Nanobody variants against a bacterial phospholipid/glycerol acyltransferase domain-containing protein

The target is a bacterial phospholipid/glycerol acyltransferase domain-containing protein, or possibly one domain of it: MKDIKITDNHPVKKRKKLGPIGRFLLKLVNWNIVGNLPDKKRIIIASAPHSSTFDAIYAYFVCLAVDLKFYFLGSVSMFTRIVVPLPFKKNPDKLGIPHPFGAFQNKRLIEFGGIPVWRAKSTGVTQQVIEQLETKEKFILYLTVEGEMKTNQTIKSGFHYIGKALDATIVPTKIDYKNRRFELMDVLELTDSVEVDKEALMDRYHLVQGKNKTFFKPGSK

Starting nanobody, numbered sequentially rather than by an antibody scheme: QLQLVESGGGLVQPGGSLRLSCEASGFPLELLNIGWYRQAPGKQRELVAYIHLKGNTIYADSVKGRFTISRDNAKNTVYLQMNSLRPEDTAIYYCAKAMLIGGRVRPLYWGKGTPVTVSS

Computed backbone of the complex, before any changes:
């Protein structure tokens, strides 16, 4: 694993005890991170393609291994509940069963970088993310940017609107199963057009191999 | 690109009222925090009023009770209603995109400003 260069502009995590464990786990699973972060205070890591639940596990090991504080989104259910597959539950904000340690779970996930979002609220997820990050001078936000992985691969708009509202720098990041790595790419300069920016981002992920030898391809526009 | 254009300034007598407008273009206002600032001759810019994207407001002590900031997201415009104007309110008024960091309003991007003169 290459050392990621950390500058005074980057948010450093307060507790670094698990760094060696994270590096060991990455070695065990033969996964790596390559590339450099820009010397910027507010960064959005725009990651794609997501092809497996193992993507999240490998991202977690990277978060342990580096000295940087990362933020990520999660449904509010993830923060206070034991999430179980219940066929009668339809509200994405109330998945699972509440438990007496919910407040402790919420505190630990927030300390680790979790940003709770209410997906059933009329206030959109983009506005909620902006509200929660706007008070931070420095942040690195991990975003998954792709929509449905069916016949039409699309890019969600959140990276554009969050990036412009918070004056954040977009770092496209490949999840590459052929080479078993996260690849931090060159900065994407945001324009005034969300559709231009989506196309530019989509082109960055062209033919990246996922876990089951699937490939991210630009679909019909 | 985001542009902030102020309007509604002018000359008014003491005790009068003005409504300033800040029209945002090129970006949804509903995702922005906006501050009104003013700069009197020979002085530094100072925060007058701030409105959060959720609608919460902050006012400078010198204008509390006289000025009201509001937003109309459908018109992509933020307003500053200025009542009971005094000669010391004379300044160039600027609209700014802002963030609230550590309890302080931090401006990130400025409009060109609109002059307000309060005199007999």
């Amino acid at each position: 694993m290459k050392d990621i260069k950390i500058t005074d502009n980057h948010p450093v995590k307060k507790r670094k005890k698990l760094g060696p464990i994270g590096r060991f786990l990455l070695k065990l699973v033969n996964w790596n991170i390559v590339g450099n972060l820009p010397d910027k205070k507010r960064i959005i890591i725009a990651s794609a393609p997501h092809s497996s639940t193992f993507d999240a596990i490998y991202a977690y090991f990277v978060c342990l291994a580096v000295d940087l504080k990362f933020y990520f989104l999660g449904s509010v259910s993830m923060f206070t509940r034991i999430v179980v597959p219940l066929p009668f539950k339809k509200n994405p904000d109330k998945l699972g069963i509440p438990h007496p340690f919910g407040a402790f779970q919420n505190k630990r996930l927030i300390e680790f970088g979790g940003i709770p979002v209410w997906r059933a609220k009329s206030t959109g997820v983009t506005q909620q993310v902006i509200e929660q990050l706007e008070t931070k001078e420095k942040f690195i936000l991990y975003l998954t940017v792709e929509g449905e992985m069916k016949t039409n691969q699309t890019i969600k708009s959140g990276f554009h609107y969050i990036g412009k509202a918070l004056d954040a720098t977009i770092v496209p990041t490949k999840i590459d199963y052929k080479n078993r790595r996260f690849e931090l790419m060159d900065v994407l300069e945001l324009t005034d057009s969300v559709e231009v920016d989506k196309e530019a981002l989509m082109d960055r992920y062209h033919l990246v191999q996922g876990k089951n030898k699937t490939f991210f391809k630009p679909g019909s526009k | 690109q985001l542009q902030l254009v102020e309007s509604g300034g002018g000359l008014v007598q003491p005790g009068g009222s003005l409504r300033l407008s800040c029209e945002a273009s090129g970006f949804p206002l509903e995702l922005l925090n906006i501050g009104w600032y003013r700069q009197a001759p020979g002085k530094q810019r100072e925060l007058v009023a701030y409105i959060h994207l959720k609608g919460n407001t902050i006012y400078a002590d010198s204008v509390k009770g006289r000025f009201t900031i509001s937003r109309d997201n459908a018109k992509n415009t933020v307003y500053l209603q200025m009542n009971s104007l005094r000669p010391e309110d004379t300044a160039i008024y600027y609209c700014a995109k802002a963030m609230l960091i550590g309890g302080r309003v931090r401006p990130l991007y400025w409009g060109k400003g609109t002059p307000v003169t309060v005199s007999s």

All structures and binding outcomes here are computed predictions, and none comes from an assay.

Variant 1. M99K, in the binder's CDR3, is predicted to bind worse than the starting design, which remains the incumbent. M99 rests against target E134, so a lysine might seem well placed for a salt bridge, but the mutant cannot be reliably positioned on the target. The likely reading is that this site suits an uncharged side chain.

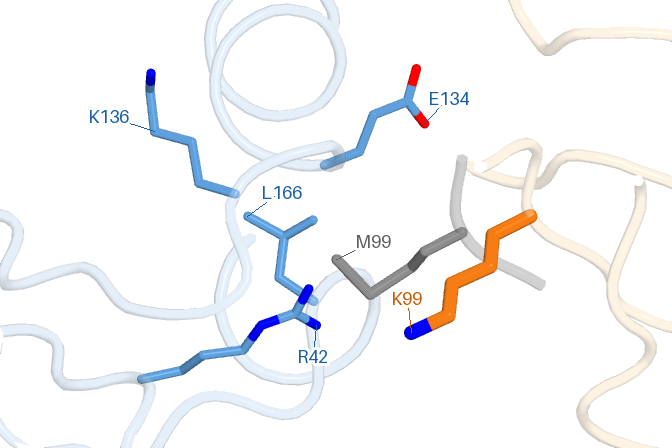
M99K beside target R42, E134, K136 and L166, with the old side chain gray, the new one orange and the target residues blue. In every panel, a dashed line is a polar contact in that particular model; only those that persist from model to model count as bonds in the text.

Variant 2. Carrying L31W in CDR1, the binder is expected to bind worse than the incumbent. L31 nestles among the target's helical residues T126, Q127, I130 and Y161. With tryptophan, no dependable binding arrangement emerges, which suggests that the space is too tight for an indole ring. L31 stays.

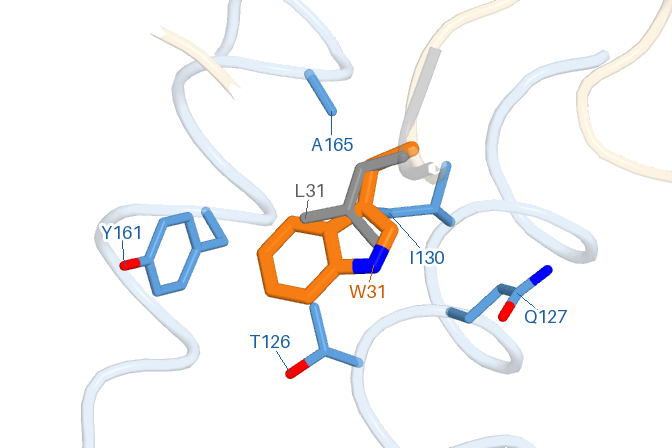
L31W among target T126, Q127, I130, Y161 and A165.

Variant 3. For H52N in CDR2, predicted affinity goes up. Histidine both presses against target E134 and hydrogen-bonds to it, while asparagine keeps only the bond. Elsewhere, binder M99 gains contact with target L166, although K97 loses its hydrogen bond to the target's A165 backbone and I101 leaves target T135. The smaller side chain may satisfy E134 with less crowding. This variant becomes the incumbent.

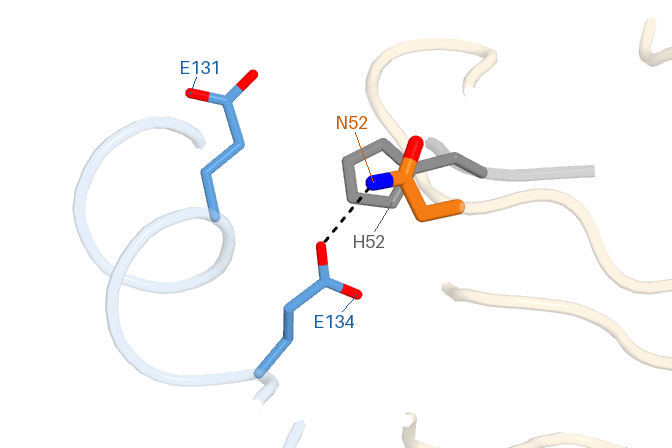
H52N beside target E131 and E134.

Variant 4. With F27I installed in CDR1, the design is modelled as a roughly equivalent binder. The phenylalanine ring spans target Y161, K164 and A165, whereas isoleucine reaches only K164. New contacts may offset the loss: binder L32 meets target A165, and binder L100 forms a backbone-to-backbone hydrogen bond with target E134. The mutation is not carried forward.

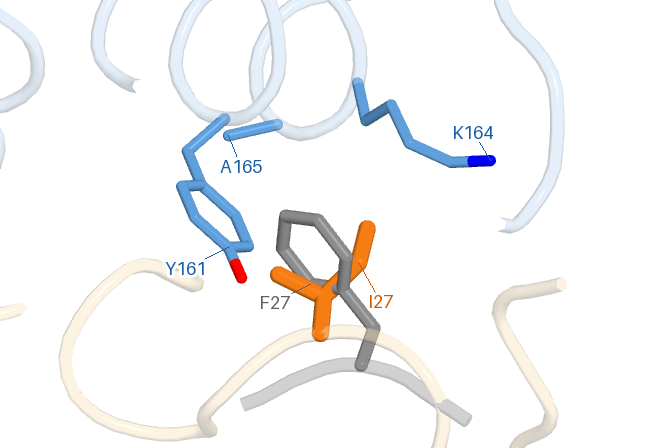
F27I beside target Y161, K164 and A165.

Variant 5. If the binder undergoes N33K in CDR1, the complex is predicted to form far less readily. N33 hydrogen-bonds to target E134, and the lysine variant yields no trustworthy placement. Lysine complements the glutamate in charge but is probably too long for a site where a short polar group already reaches. The incumbent stands.

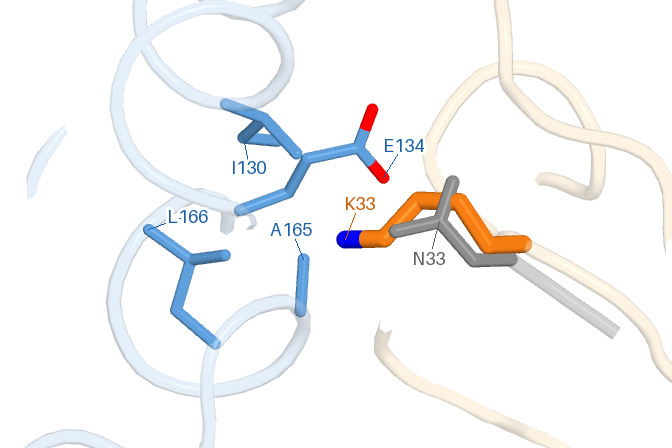
N33K with target I130, E134, A165 and L166.

Variant 6. For L108S in CDR3, the computed call is far better. Leucine only grazes target R42 and D167, while serine hydrogen-bonds to D167. Binder K97 also regains its bond to the target's A165 backbone, though M99 loses contact with target E134. A small hydroxyl plausibly suits this charged patch better than a hydrocarbon does. L108S joins H52N in the incumbent.

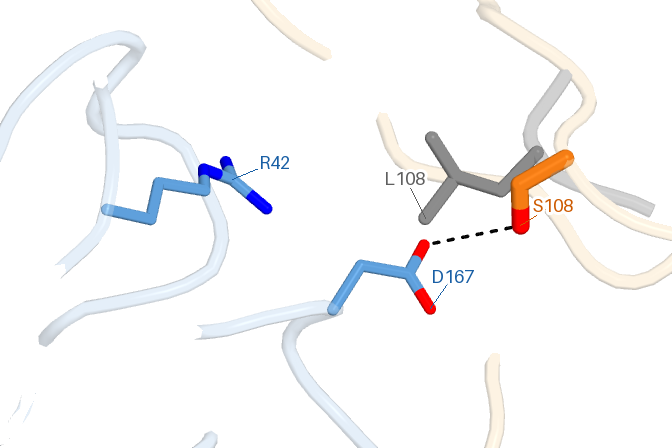
L108S beside target R42 and D167.

Variant 7. Carrying K97R in CDR3, the binder is predicted to bind less well than the incumbent. Like lysine, arginine hydrogen-bonds to the target backbone at K164 and A165 and forms a salt bridge with D167. However, it loses the close fit against A165, and binder S108 loses its bond to D167. Binder R106 no longer sits near the like-charged target K41, but any relief appears insufficient. The broader guanidinium may disturb the arrangement around D167, and K97 stays.

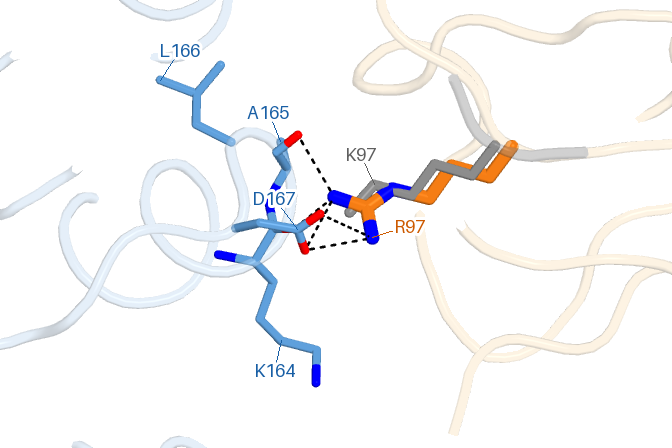
K97R with target K164, A165, L166 and D167.

Variant 8. For N33S in CDR1 together with M99T in CDR3, predicted affinity is about flat. Serine preserves the hydrogen bond to target E134. The incumbent's methionine lies against target R42, L166 and D167, whereas threonine merely brushes R42 and E134. Either that loss costs little or serine compensates, and the pairing cannot tell us which. The incumbent is unchanged.

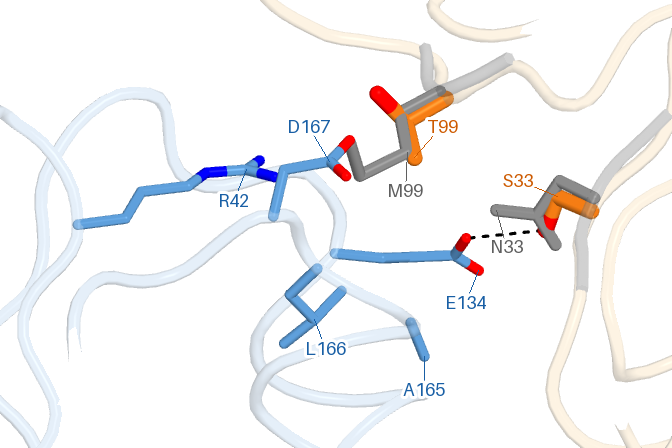
N33S and M99T with target R42, E134, A165, L166 and D167.

Variant 9. With P28D installed in CDR1, the design is expected to be a far inferior binder. Proline sits against target Y161, while aspartate finds no lasting partner. Binder K97 loses its bond to the target's A165 backbone, and R106 is no longer close to target K41. Replacing a rigid, nonpolar ring with a charge probably sacrifices both the fit to the tyrosine and some of the loop's shape. P28 is retained.

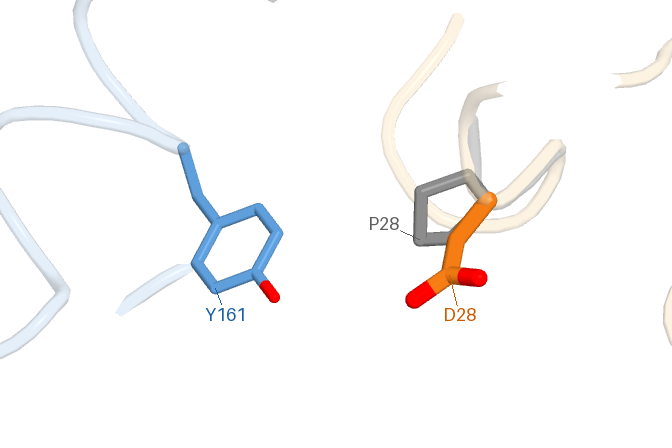
P28D beside target Y161.

Variant 10. If the binder undergoes L100I in CDR3, the complex is predicted to form less readily. Both isomers only skim target E134 and T135, and the other change, binder R106 parting from target K41, should if anything ease repulsion. The contacts do not explain this result. L100 stays.

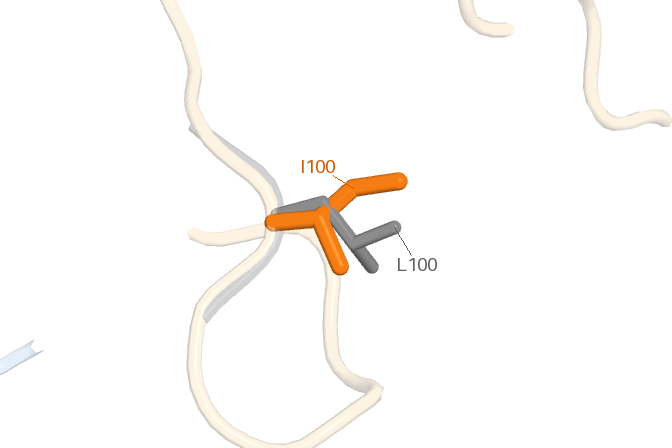
L100I, with no target residue near enough to be drawn.

Variant 11. For Y50E in CDR2, the computed call is far worse. Tyrosine makes only glancing contact with target E134, and glutamate makes no consistent contact. So small a change hardly explains the size of the penalty. The new charge may repel E134, or the ring may be needed to support the binder's own loops. The incumbent keeps Y50.

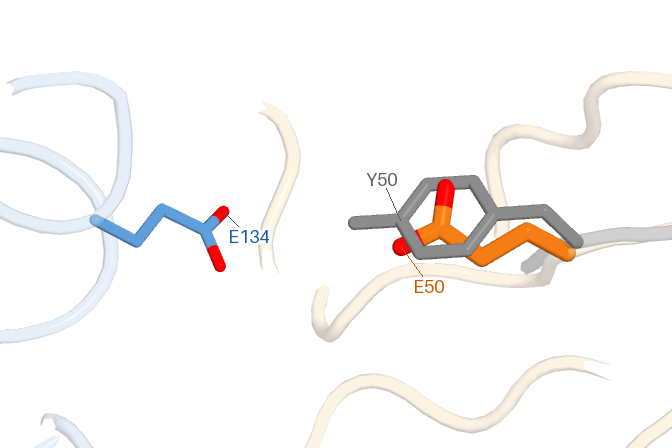
Y50E beside target E134.

Variant 12. Carrying N33S in CDR1 and M99F in CDR3, the binder is predicted to bind better than the incumbent. Serine maintains the bond to target E134. Phenylalanine keeps methionine's contacts with target R42, L166 and D167 and adds A165, while binder I101 returns to target T135. Variant 8 differs only in having threonine at 99, so phenylalanine is the better partner for S33, probably because it fills the site more fully. The effect of N33S alone is unknown. Both mutations enter the incumbent.

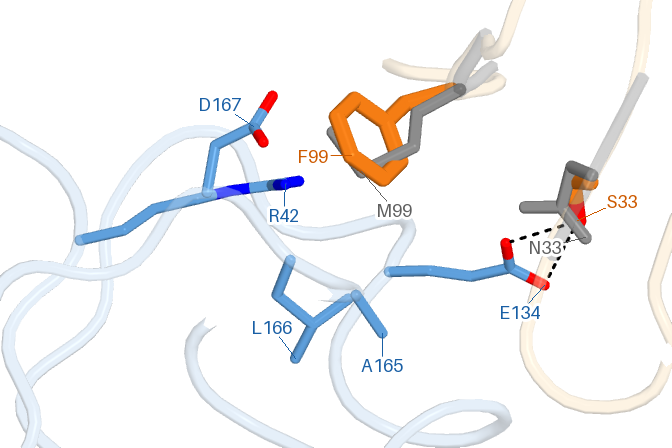
N33S and M99F with target R42, E134, A165, L166 and D167.

Variant 13. For L53M in CDR2 together with K97Y in CDR3, predicted affinity is sharply down. In the incumbent, L53 leans on target I130 and E131, and K97 engages target K164, A165 and D167. The variant has no reliable placement from which to read new contacts. Losing lysine's charge is a plausible cause, but neither mutation is tested alone. Both are dropped.

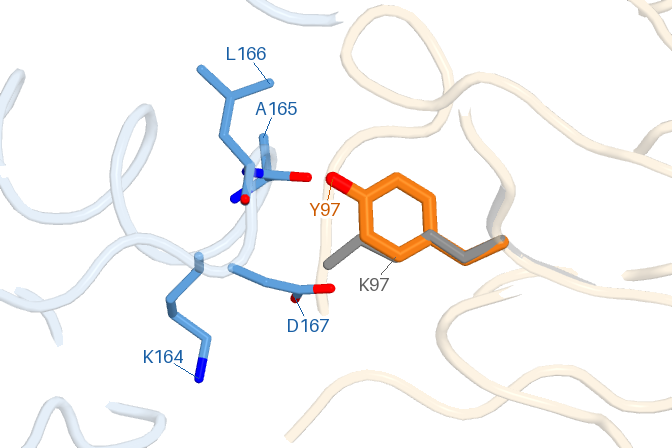
K97Y, overlaid on the earlier design's pose, with target K164, A165, L166 and D167.

Variant 14. With K97R and F99Y installed in CDR3, the design is modelled as an inferior binder. R97 keeps the salt bridge to target D167 and the backbone bond to K164 but lets go of A165. Y99 still lies against target L166 and hydrogen-bonds to D167 and the A165 backbone, but gives up the rest of phenylalanine's packing. Binder S108 again loses its bond to D167. Since K97R is unfavorable by itself in variant 7, the tyrosine's share is uncertain. Neither is kept.

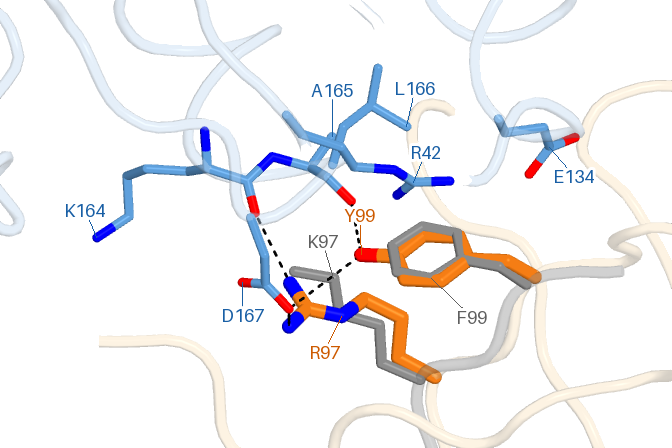
K97R and F99Y with target R42, E134, K164, A165, L166 and D167.

Variant 15. If the binder undergoes R106N in CDR3, the complex is expected to form about as readily. Arginine's salt bridge to target E137 disappears, and asparagine makes no persistent contact in its place. The bridge apparently adds little overall, perhaps because water competes for both charges. The incumbent keeps R106.

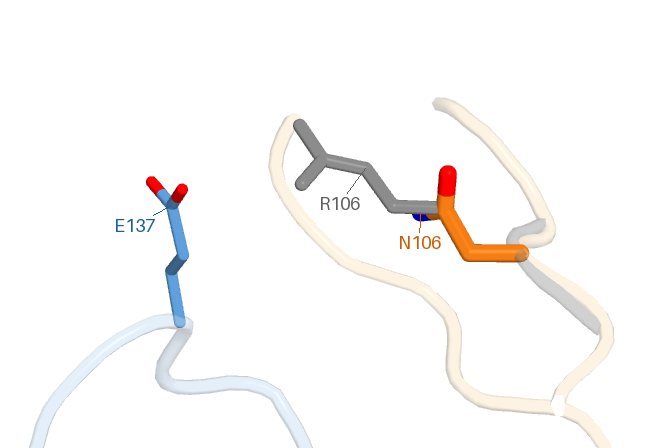
R106N beside target E137.

The best design overall is variant 12, which carries N33S, H52N, M99F and L108S. It is predicted to bind far better than the start, and its interface is modelled with confidence.

Final sequence: QLQLVESGGGLVQPGGSLRLSCEASGFPLELLSIGWYRQAPGKQRELVAYINLKGNTIYADSVKGRFTISRDNAKNTVYLQMNSLRPEDTAIYYCAKAFLIGGRVRPSYWGKGTPVTVSS

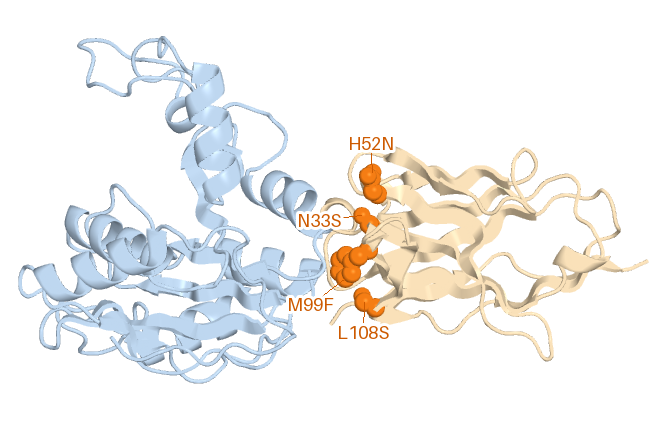
The final complex, with the target pale blue, the binder pale orange and the side chains that differ from the start as orange spheres.

Against the target's helices, the predictions favor nonpolar side chains of fitting size: binder P28 on Y161, L31 among T126, Q127, I130 and Y161, and L53 on I130 and E131. Binder position 27 accepts phenylalanine or isoleucine. Around target E134 they favor short, neutral hydrogen-bonding groups, namely serine or asparagine at 33 and asparagine at 52, although N52 is not among the final model's main contacts.

At target K164 through D167, the predictions favor a CDR3 with lysine at 97 for the backbone bonds and salt bridge, phenylalanine at 99 for broad packing, and serine at 108 for a hydrogen bond to D167. The salt bridge from binder R106 appears dispensable, whereas Y50 and L100 are worth keeping despite their faint contacts. The substitutions to avoid in the binder, on these predictions, are lysine at 33 or 99, acidic residues at 28 or 50, tryptophan at 31, and even the conservative change to arginine at 97.